A minibinder for a DUF4251 domain from Bacteroidota

A surface rich in charged and polar side chains is already well served by water, and a binder must compensate for the hydration it displaces. That is the problem at this site on a DUF4251 domain-containing protein from Bacteroidota, where strands and loops mix many acidic groups with lysines and a few aromatic rings. The binder has 75 residues and two helices.

Target sequence: MKFLITLLFVMPICAFAQDCSFKKVKDQFSQEPKITSGFVPFNSSKLNIEADAKEIHFLFVLGNTGEMKCFEDGSTLQIAFEGTNTKAFLRNTGSMNCDGYFDVSFKNTPTTTSYLNRMTTHKIKSLVFTGNNKAVTTITLSDDQKELFKQLATCIATESKTLIK

Starting binder: QSNFAYYKNPALMRFEKPRMKRKLAETMAELAKAGGKDPKLKKKIELQQENLFEFILDLRKKEKEEEKKKKKKKQ

Folding the sequences together gives this model.
Amino acid sequence: MKFLITLLFVMPICAFAQDCSFKKVKDQFSQEPKITSGFVPFNSSKLNIEADAKEIHFLFVLGNTGEMKCFEDGSTLQIAFEGTNTKAFLRNTGSMNCDGYFDVSFKNTPTTTSYLNRMTTHKIKSLVFTGNNKAVTTITLSDDQKELFKQLATCIATESKTLIK
Amino acid sequence: QSNFAYYKNPALMRFEKPRMKRKLAETMAELAKAGGKDPKLKKKIELQQENLFEFILDLRKKEKEEEKKKKKKKQ
Repeated sequence: MKFLITLLFVMPICAFAQDCSFKKVKDQFSQEPKITSGFVPFNSSKLNIEADAKEIHFLFVLGNTGEMKCFEDGSTLQIAFEGTNTKAFLRNTGSMNCDGYFDVSFKNTPTTTSYLNRMTTHKIKSLVFTGNNKAVTTITLSDDQKELFKQLATCIATESKTLIK
Repeated sequence: QSNFAYYKNPALMRFEKPRMKRKLAETMAELAKAGGKDPKLKKKIELQQENLFEFILDLRKKEKEEEKKKKKKKQ
């Protein structure tokens, strides 16, 4: 006659919102709100994700495991996914540099843009960066990194919508 | 937070410079839509222009320091 009721009241089954660790800050330049992940390591590289009311940026900082390559406006990122043969093809939206920095930009819209949406629904298998002189850097993600990237994309696609006016 | 990172990292500063220019242009367009007379938008533009110029100066300083370190390393 004890214990029949207690657990049923204590555990409401809610759809869990993913807890995103992104920080909401004020951009000192624009005075507008933005969301940032900070730098997240993966392999010898790191990723910083930021969003404002208009744009979402993925900044890749490629580690130097030997020779660092330069990137410019014509430099490209090819993303291969699990569960589909279609690849994403993105151009560097950052400035020219020889420090391994590569930025991609997506519009921040109420409907998530096509390539960003694919990153929320599919795991990334690999990243292929093509820089100056057609130099190629290939990064194959581990299973944990595939989950991490999908989680980060889902978080920024959801949280960035709160910035839209 | 992200601004502190920019002051220490020339690559992030080079990445942000075009975005800052676009945001200034957006605020100028807002002022034009408001008839050119909104004192709040005028003040915002002045602040953004000052911040952009300070940012560009800081970036050039850091790029000079980066070049000096590369030359000392090769010696």

All structures and binding effects here are computed estimates that no experiment has tested. Each design mutates the incumbent, the best binder so far, and replaces it only if predicted to bind better.

1. The F15I+Q48I+Q49E+K61E variant is predicted to bind more weakly than the incumbent, here the starting binder. Binder F15 lies against target G94 and D103, and binder Q48 against target F29; the other two positions have no lasting contact. The variant has no reliable placement on the target, and the four mutations cannot be judged separately.

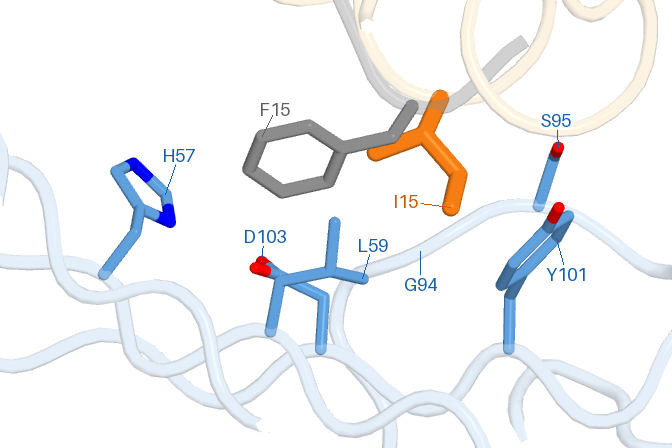
F15I near target L59, G94, Y101 and D103, with the old side chain gray, the new one orange and target residues blue. These views use one predicted model apiece and draw its polar contacts as dashes; the discussion ignores those that don't recur across predictions.

2. Variant S2R+L52Y, assessed against the target, gives a predicted loss in affinity. Binder S2 hydrogen-bonds to target K34, and binder L52 rests on target F29. Arginine may be repelled by the lysine, or tyrosine may crowd the ring, but the binding mode becomes too uncertain to tell.

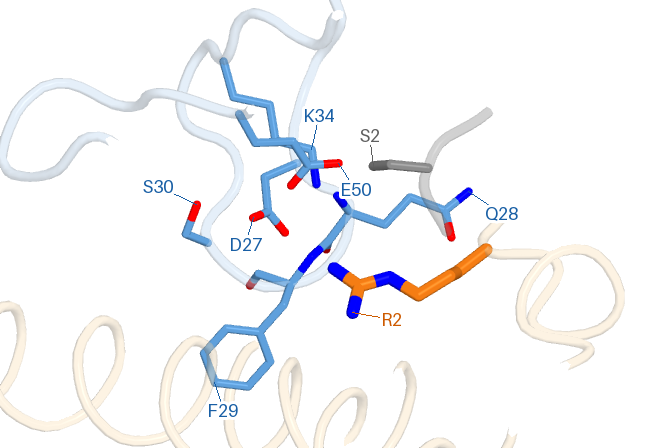
S2R, overlaid on the earlier pose, near target Q28, F29 and K34.

3. In essence, R14L+L47N pushes predicted binding downward. Binder R14, in the first helix, forms a salt bridge with target D99 that leucine cannot make, while binder L47 only grazes target Q31. No dependable complex emerges.

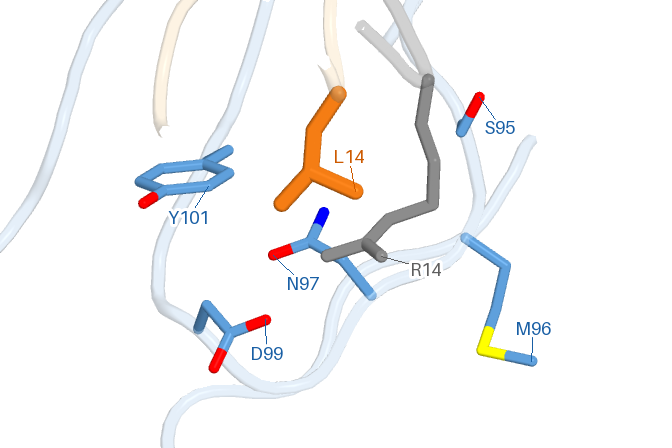
R14L near target N97, D99 and Y101.

4. The R14L+L52I variant is expected to bind more weakly than the incumbent. It again gives up the bridge to target D99, and it changes the branching of a side chain touching target F29. Its placement is unresolved. The recurrence casts suspicion on R14L, although neither design tests it alone.

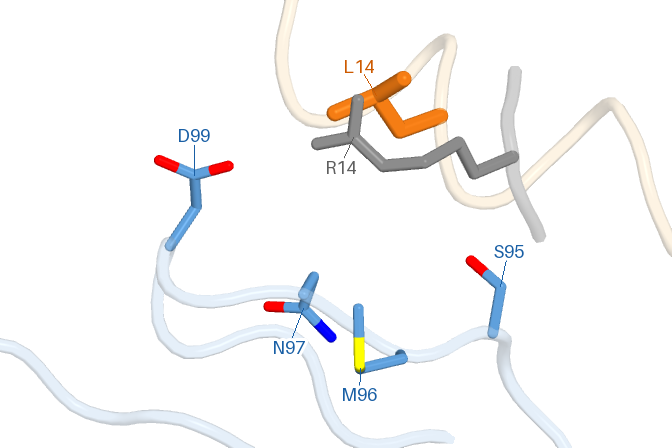
R14L near target S95, M96, N97 and D99.

5. For N3L+K23Y, the computed result is a loss in affinity. Binder N3 brushes target D27, Q28, F29 and K34. Binder K23 both leans on target F29 and pairs with target D52. Tyrosine cannot supply that charge, which may help explain why the variant finds no convincing fit.

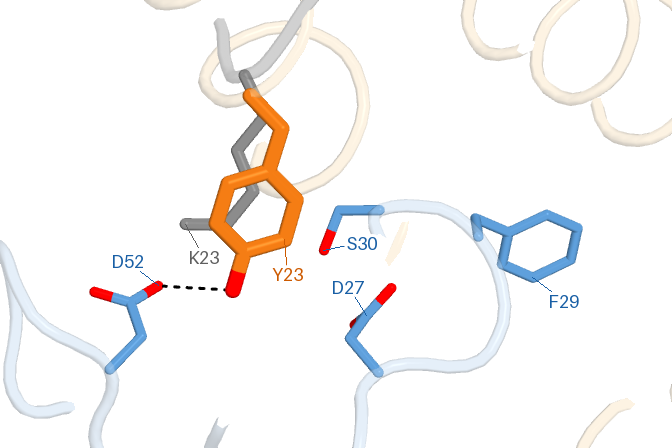
K23Y near target D27, F29, S30 and D52.

6. M20K+E26D drives predicted binding downward. Binder M20 sits against target F29, whereas binder E26 has no persistent partner. Bringing a charge to the ring could carry a desolvation cost, but the model offers no trustworthy geometry to check. The starting binder remains the incumbent.

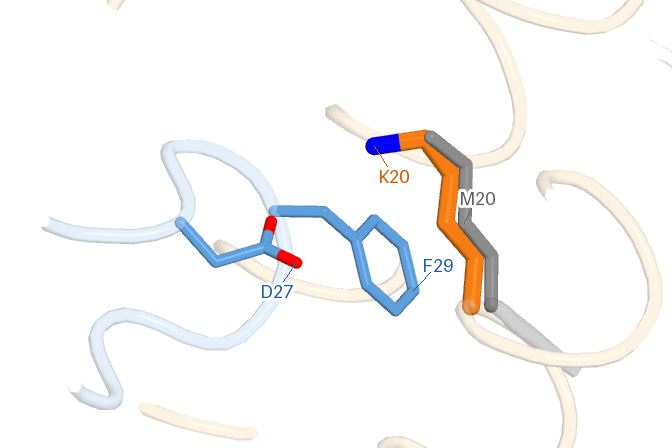
M20K, overlaid on the earlier pose, near target D27 and F29.

7. The P18G+K44E variant is predicted to bind more strongly than the incumbent. Binder position 18, previously without steady contact, now skims target S95. Position 44 loses its salt bridge with target E32, and binder N51 gains a hydrogen bond to the backbone of target F29. Removing proline may let the first helix settle differently, though the two effects are not separated. Both mutations are carried forward.

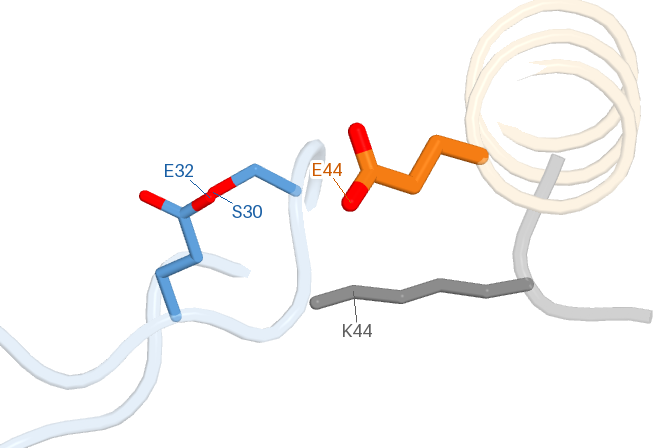
K44E near target S30 and E32.

8. Variant R22L shows a large predicted loss in affinity, with no credible docking. Binder R22 bridges to target E55 in the starting complex but only grazes target T93 in the incumbent, so its contacts do not explain the size of this loss. Its positive charge may complement the acidic surface at longer range.

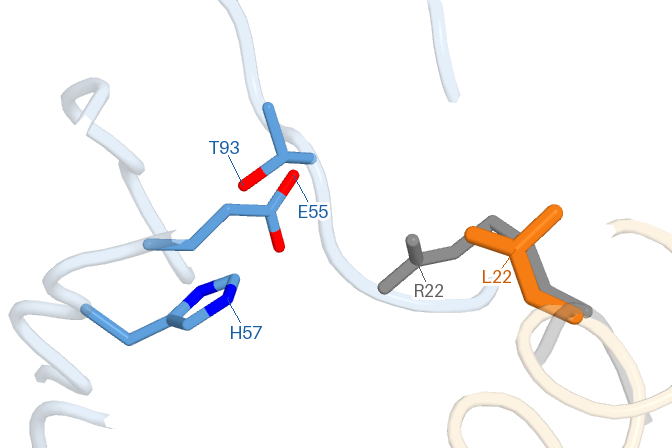
R22L, overlaid on the earlier pose, near target E55, H57 and T93.

9. N3K+Q48E pushes predicted binding sharply downward. Binder N3 lightly touches target Q28, and binder Q48 lies on target F29. Both become charged, and the complex loses definition. A carboxylate beside the aromatic ring is a plausible liability, but the lysine may contribute too.

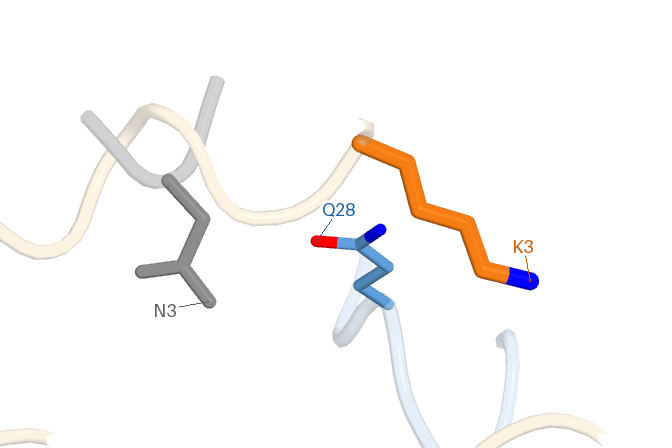
N3K, overlaid on the earlier pose, near target Q28.

10. The F15I+M20E+T27V+Q48I variant is expected to bind far more weakly than the incumbent. Binder F15 spans target L59, G94, Y101 and D103, binder M20 and Q48 both meet target F29, and binder T27 has no regular partner. Two contact patches change together and no reliable placement survives. The new charge at position 20 is one possible cause.

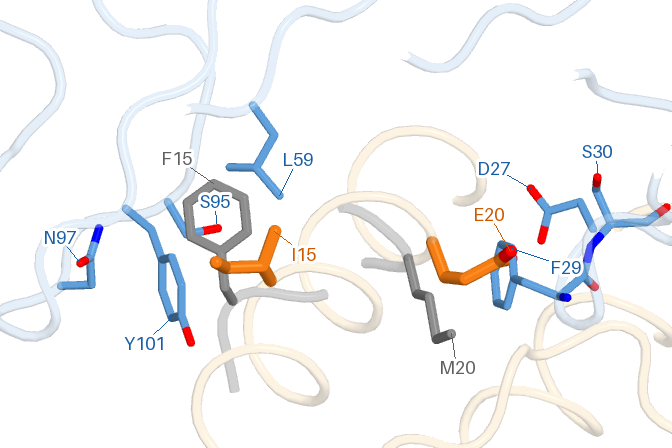
F15I and M20E, overlaid on the earlier pose, near target F29, L59 and Y101.

11. For Q1E+F15L+R19Y+R22H, the computed result is a large loss in affinity and an uncertain binding mode. Binder Q1 has no stable contact, but F15 loses its ring, R19 forfeits a salt bridge with target D27, and R22 is replaced again. Removing two arginines facing an acidic surface probably outweighs any relief of repulsion between binder R19 and target K34.

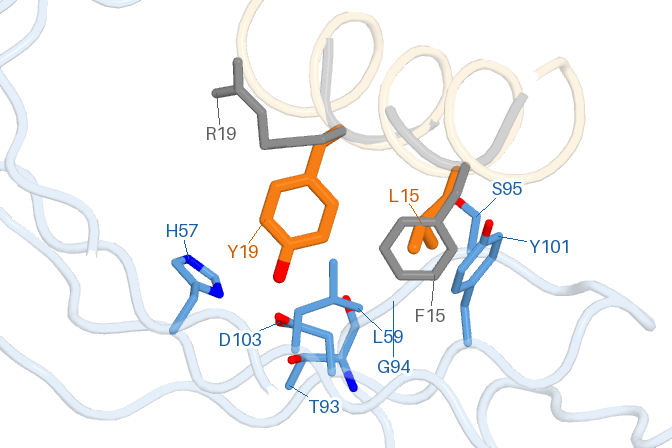
R19Y and F15L, overlaid on the earlier pose, near target H57, L59, Y101 and D103.

12. A11I+F15I sends predicted binding steeply downward. Binder A11 nestles against target D99 and Y101, one helical turn from F15, which also touches target Y101. The variant cannot be placed with confidence. Isoleucine may be too bulky for the space that alanine occupies, although position 15 changes as well.

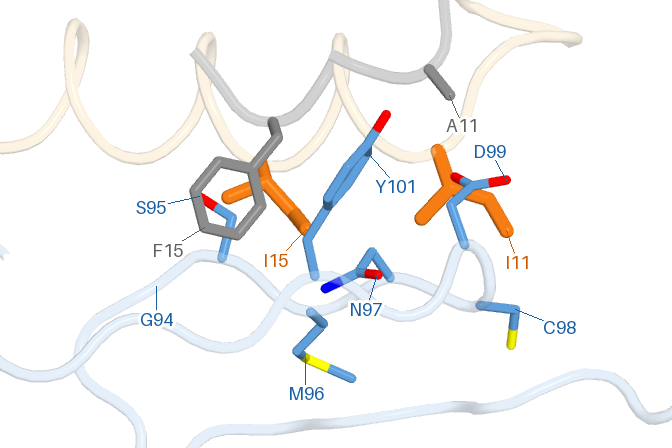
F15I and A11I, overlaid on the earlier pose, near target G94, D99 and Y101.

13. The N3Q+Y6G variant is predicted to bind more strongly than the incumbent. In the binder's N-terminal loop, position 3 advances from a glancing contact to a backbone hydrogen bond with target Q28, while position 6 gives up a marginal contact with target E50. Binder R14 recovers its bridge to target D99. A more flexible loop may seat more easily, and both mutations are kept.

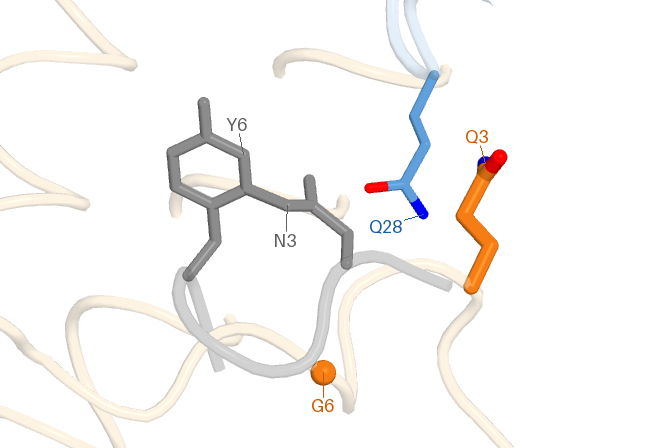
N3Q and Y6G near target Q28, with the old binder overlaid on the new pose.

14. Variant Q48I gives a predicted gain in affinity. Position 48, in the binder's second helix, shifts its packing from target F29 to S30. Binder F4 and F55 now close on target F29, while binder K23 leaves it. The ring thus acquires aromatic neighbors, a likely source of the gain. Q48I, present in designs 1 and 10 but here tested alone, joins the incumbent.

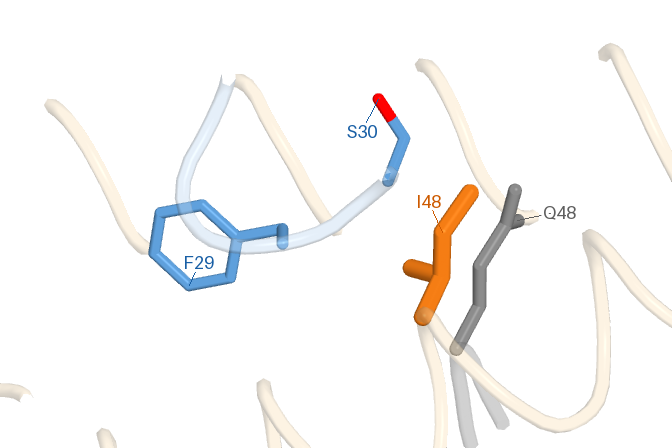
Q48I near target F29 and S30.

15. F15S+M20H pushes predicted binding far downward. Serine offers little to replace the packing of binder F15 on target L59, Y101 and D103, and histidine sets a rigid ring where flexible M20 meets target F29. With no well-defined complex, either could be responsible.

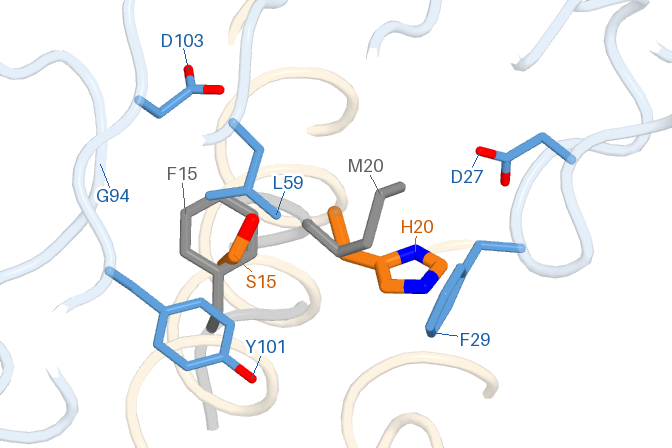
F15S and M20H, overlaid on the earlier pose, near target F29, L59, Y101 and D103.

16. The L12E+M20N variant is expected to bind more strongly than the incumbent. Binder position 12 lets go of target F39 but keeps its packing and backbone hydrogen bond with target Y101. Binder N20 still touches target F29, so a compact, neutral polar group is tolerated there. Binder R19 gains a bridge to target D103 and escapes target K34, plausibly outweighing the new approach of binder K40 to the like-charged target K165. Both mutations are retained.

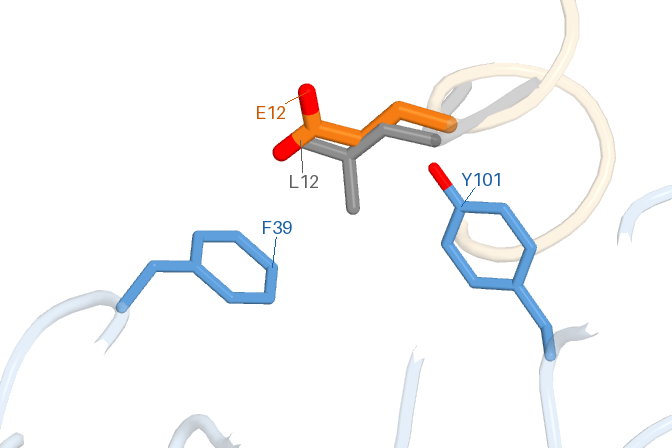
L12E near target F39 and Y101.

17. For Q3T+A11F+G18S+N20W, the computed result is a large loss in affinity. Binder Q3 makes the backbone hydrogen bond to target Q28, and binder G18 skims target S95. Large rings replace binder A11 and N20, which abut target D99 and F29 respectively. Crowding is a reasonable guess, since the variant has no dependable placement to inspect.

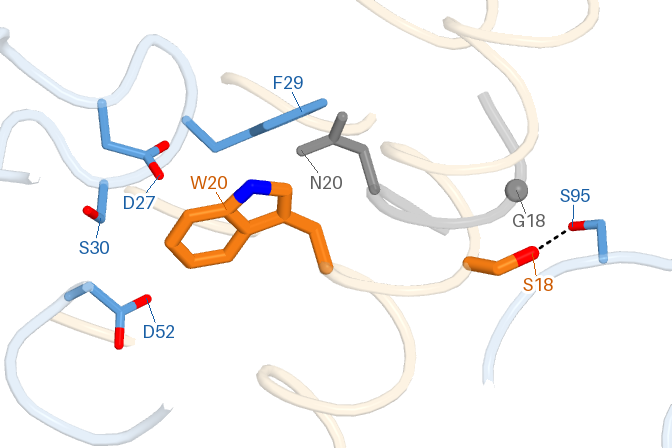
N20W and G18S near target D27, F29, D52 and S95.

18. F15I+E16I+R60K+K71G moves predicted binding upward. Binder I15 keeps contact with target G94, Y101 and D103 but not L59, and position 16, formerly unengaged, now presses on target F29. Positions 60 and 71 remain without steady partners. Binder N9, A11 and R19 add packing on target Y101, N97 and H57 respectively, while the bridge from binder R14 to target D99 lapses. Trading an acid for a hydrocarbon beside the ring may explain the gain, though it is not isolated. Despite designs 1, 10 and 12, F15I is tolerated in this setting, and all four mutations are kept.

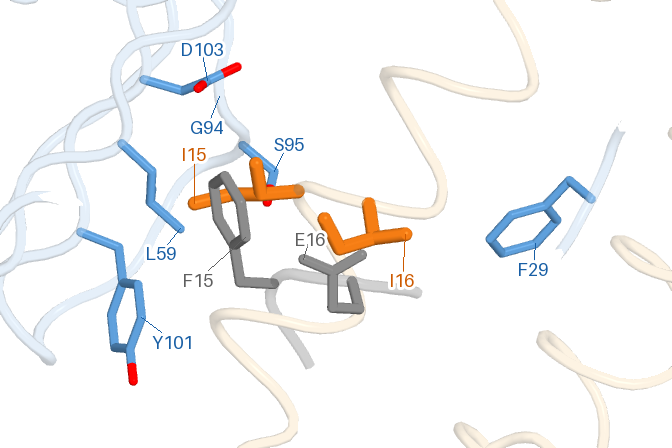
F15I and E16I near target F29, G94, Y101 and D103.

19. The F4Y+L52D variant is predicted to bind far more weakly than the incumbent. Binder Y4 preserves the packing on target Q28 and F29, but binder D52 scarcely reaches the ring that leucine covers. The backbone hydrogen bonds from binder Q3 to target Q28 and from binder I48 to target F29 both disappear. Aspartate, short and costly to desolvate, is the likelier cause, and the incumbent stands.

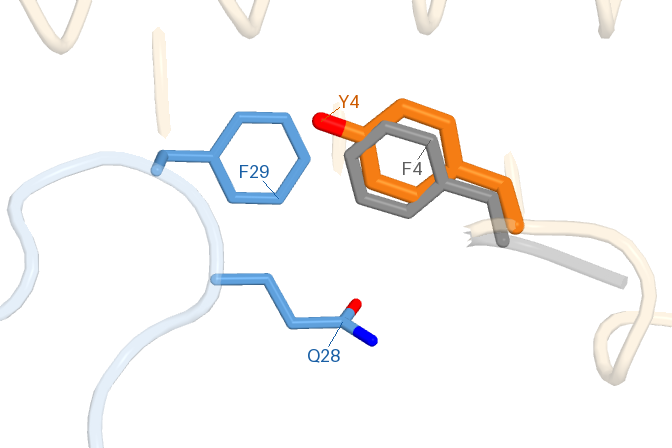
F4Y near target Q28 and F29.

The best binder is design 18, predicted to bind far better than the start through a confidently modeled interface. It carries N3Q+Y6G+L12E+F15I+E16I+P18G+M20N+K44E+Q48I+R60K+K71G.

Final binder: QSQFAGYKNPAEMRIIKGRNKRKLAETMAELAKAGGKDPKLKKEIELIQENLFEFILDLKKKEKEEEKKKGKKKQ

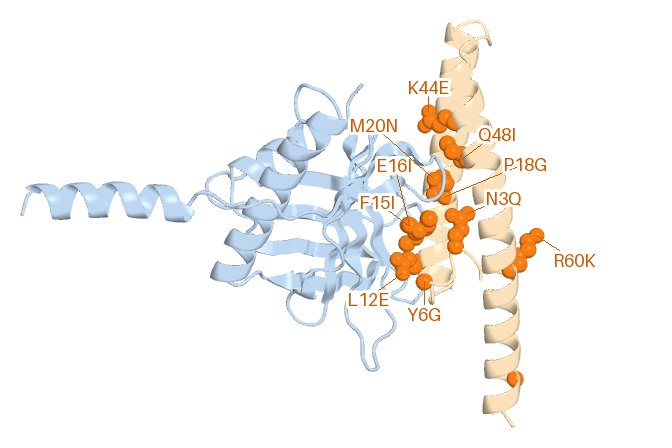
The final complex, with the target pale blue, the binder pale orange and side chains that differ from the start as orange spheres.

The predictions favor a binder that encloses target F29 with mostly nonpolar side chains: F4, I16, L52 and F55, joined by neutral N20. Binder I48 packs on neighboring target S30, and binder Q3, I48 and N51 secure the same loop through hydrogen bonds involving backbone atoms. A second patch, around target Y101, suits a small residue at binder position 11 and a sizable hydrophobe at 15, supported by N9 and E12.

Around these patches, the models favor complementary charge. Binder R19 pairs with target E50 and D103, binder K23 with target D27 and D52, and binder E26 and E30 with target K107 and K54 respectively. Binder R22 is worth keeping, whereas the bridges from positions 14 and 44 appear dispensable. The changes to avoid are charges at binder positions 20, 48 and 52, bulk at 11 and 20, and removal of the positive charges at 19, 22 and 23. Of these, only the loss of R22 is tested alone; the rest are inferences from combined mutations.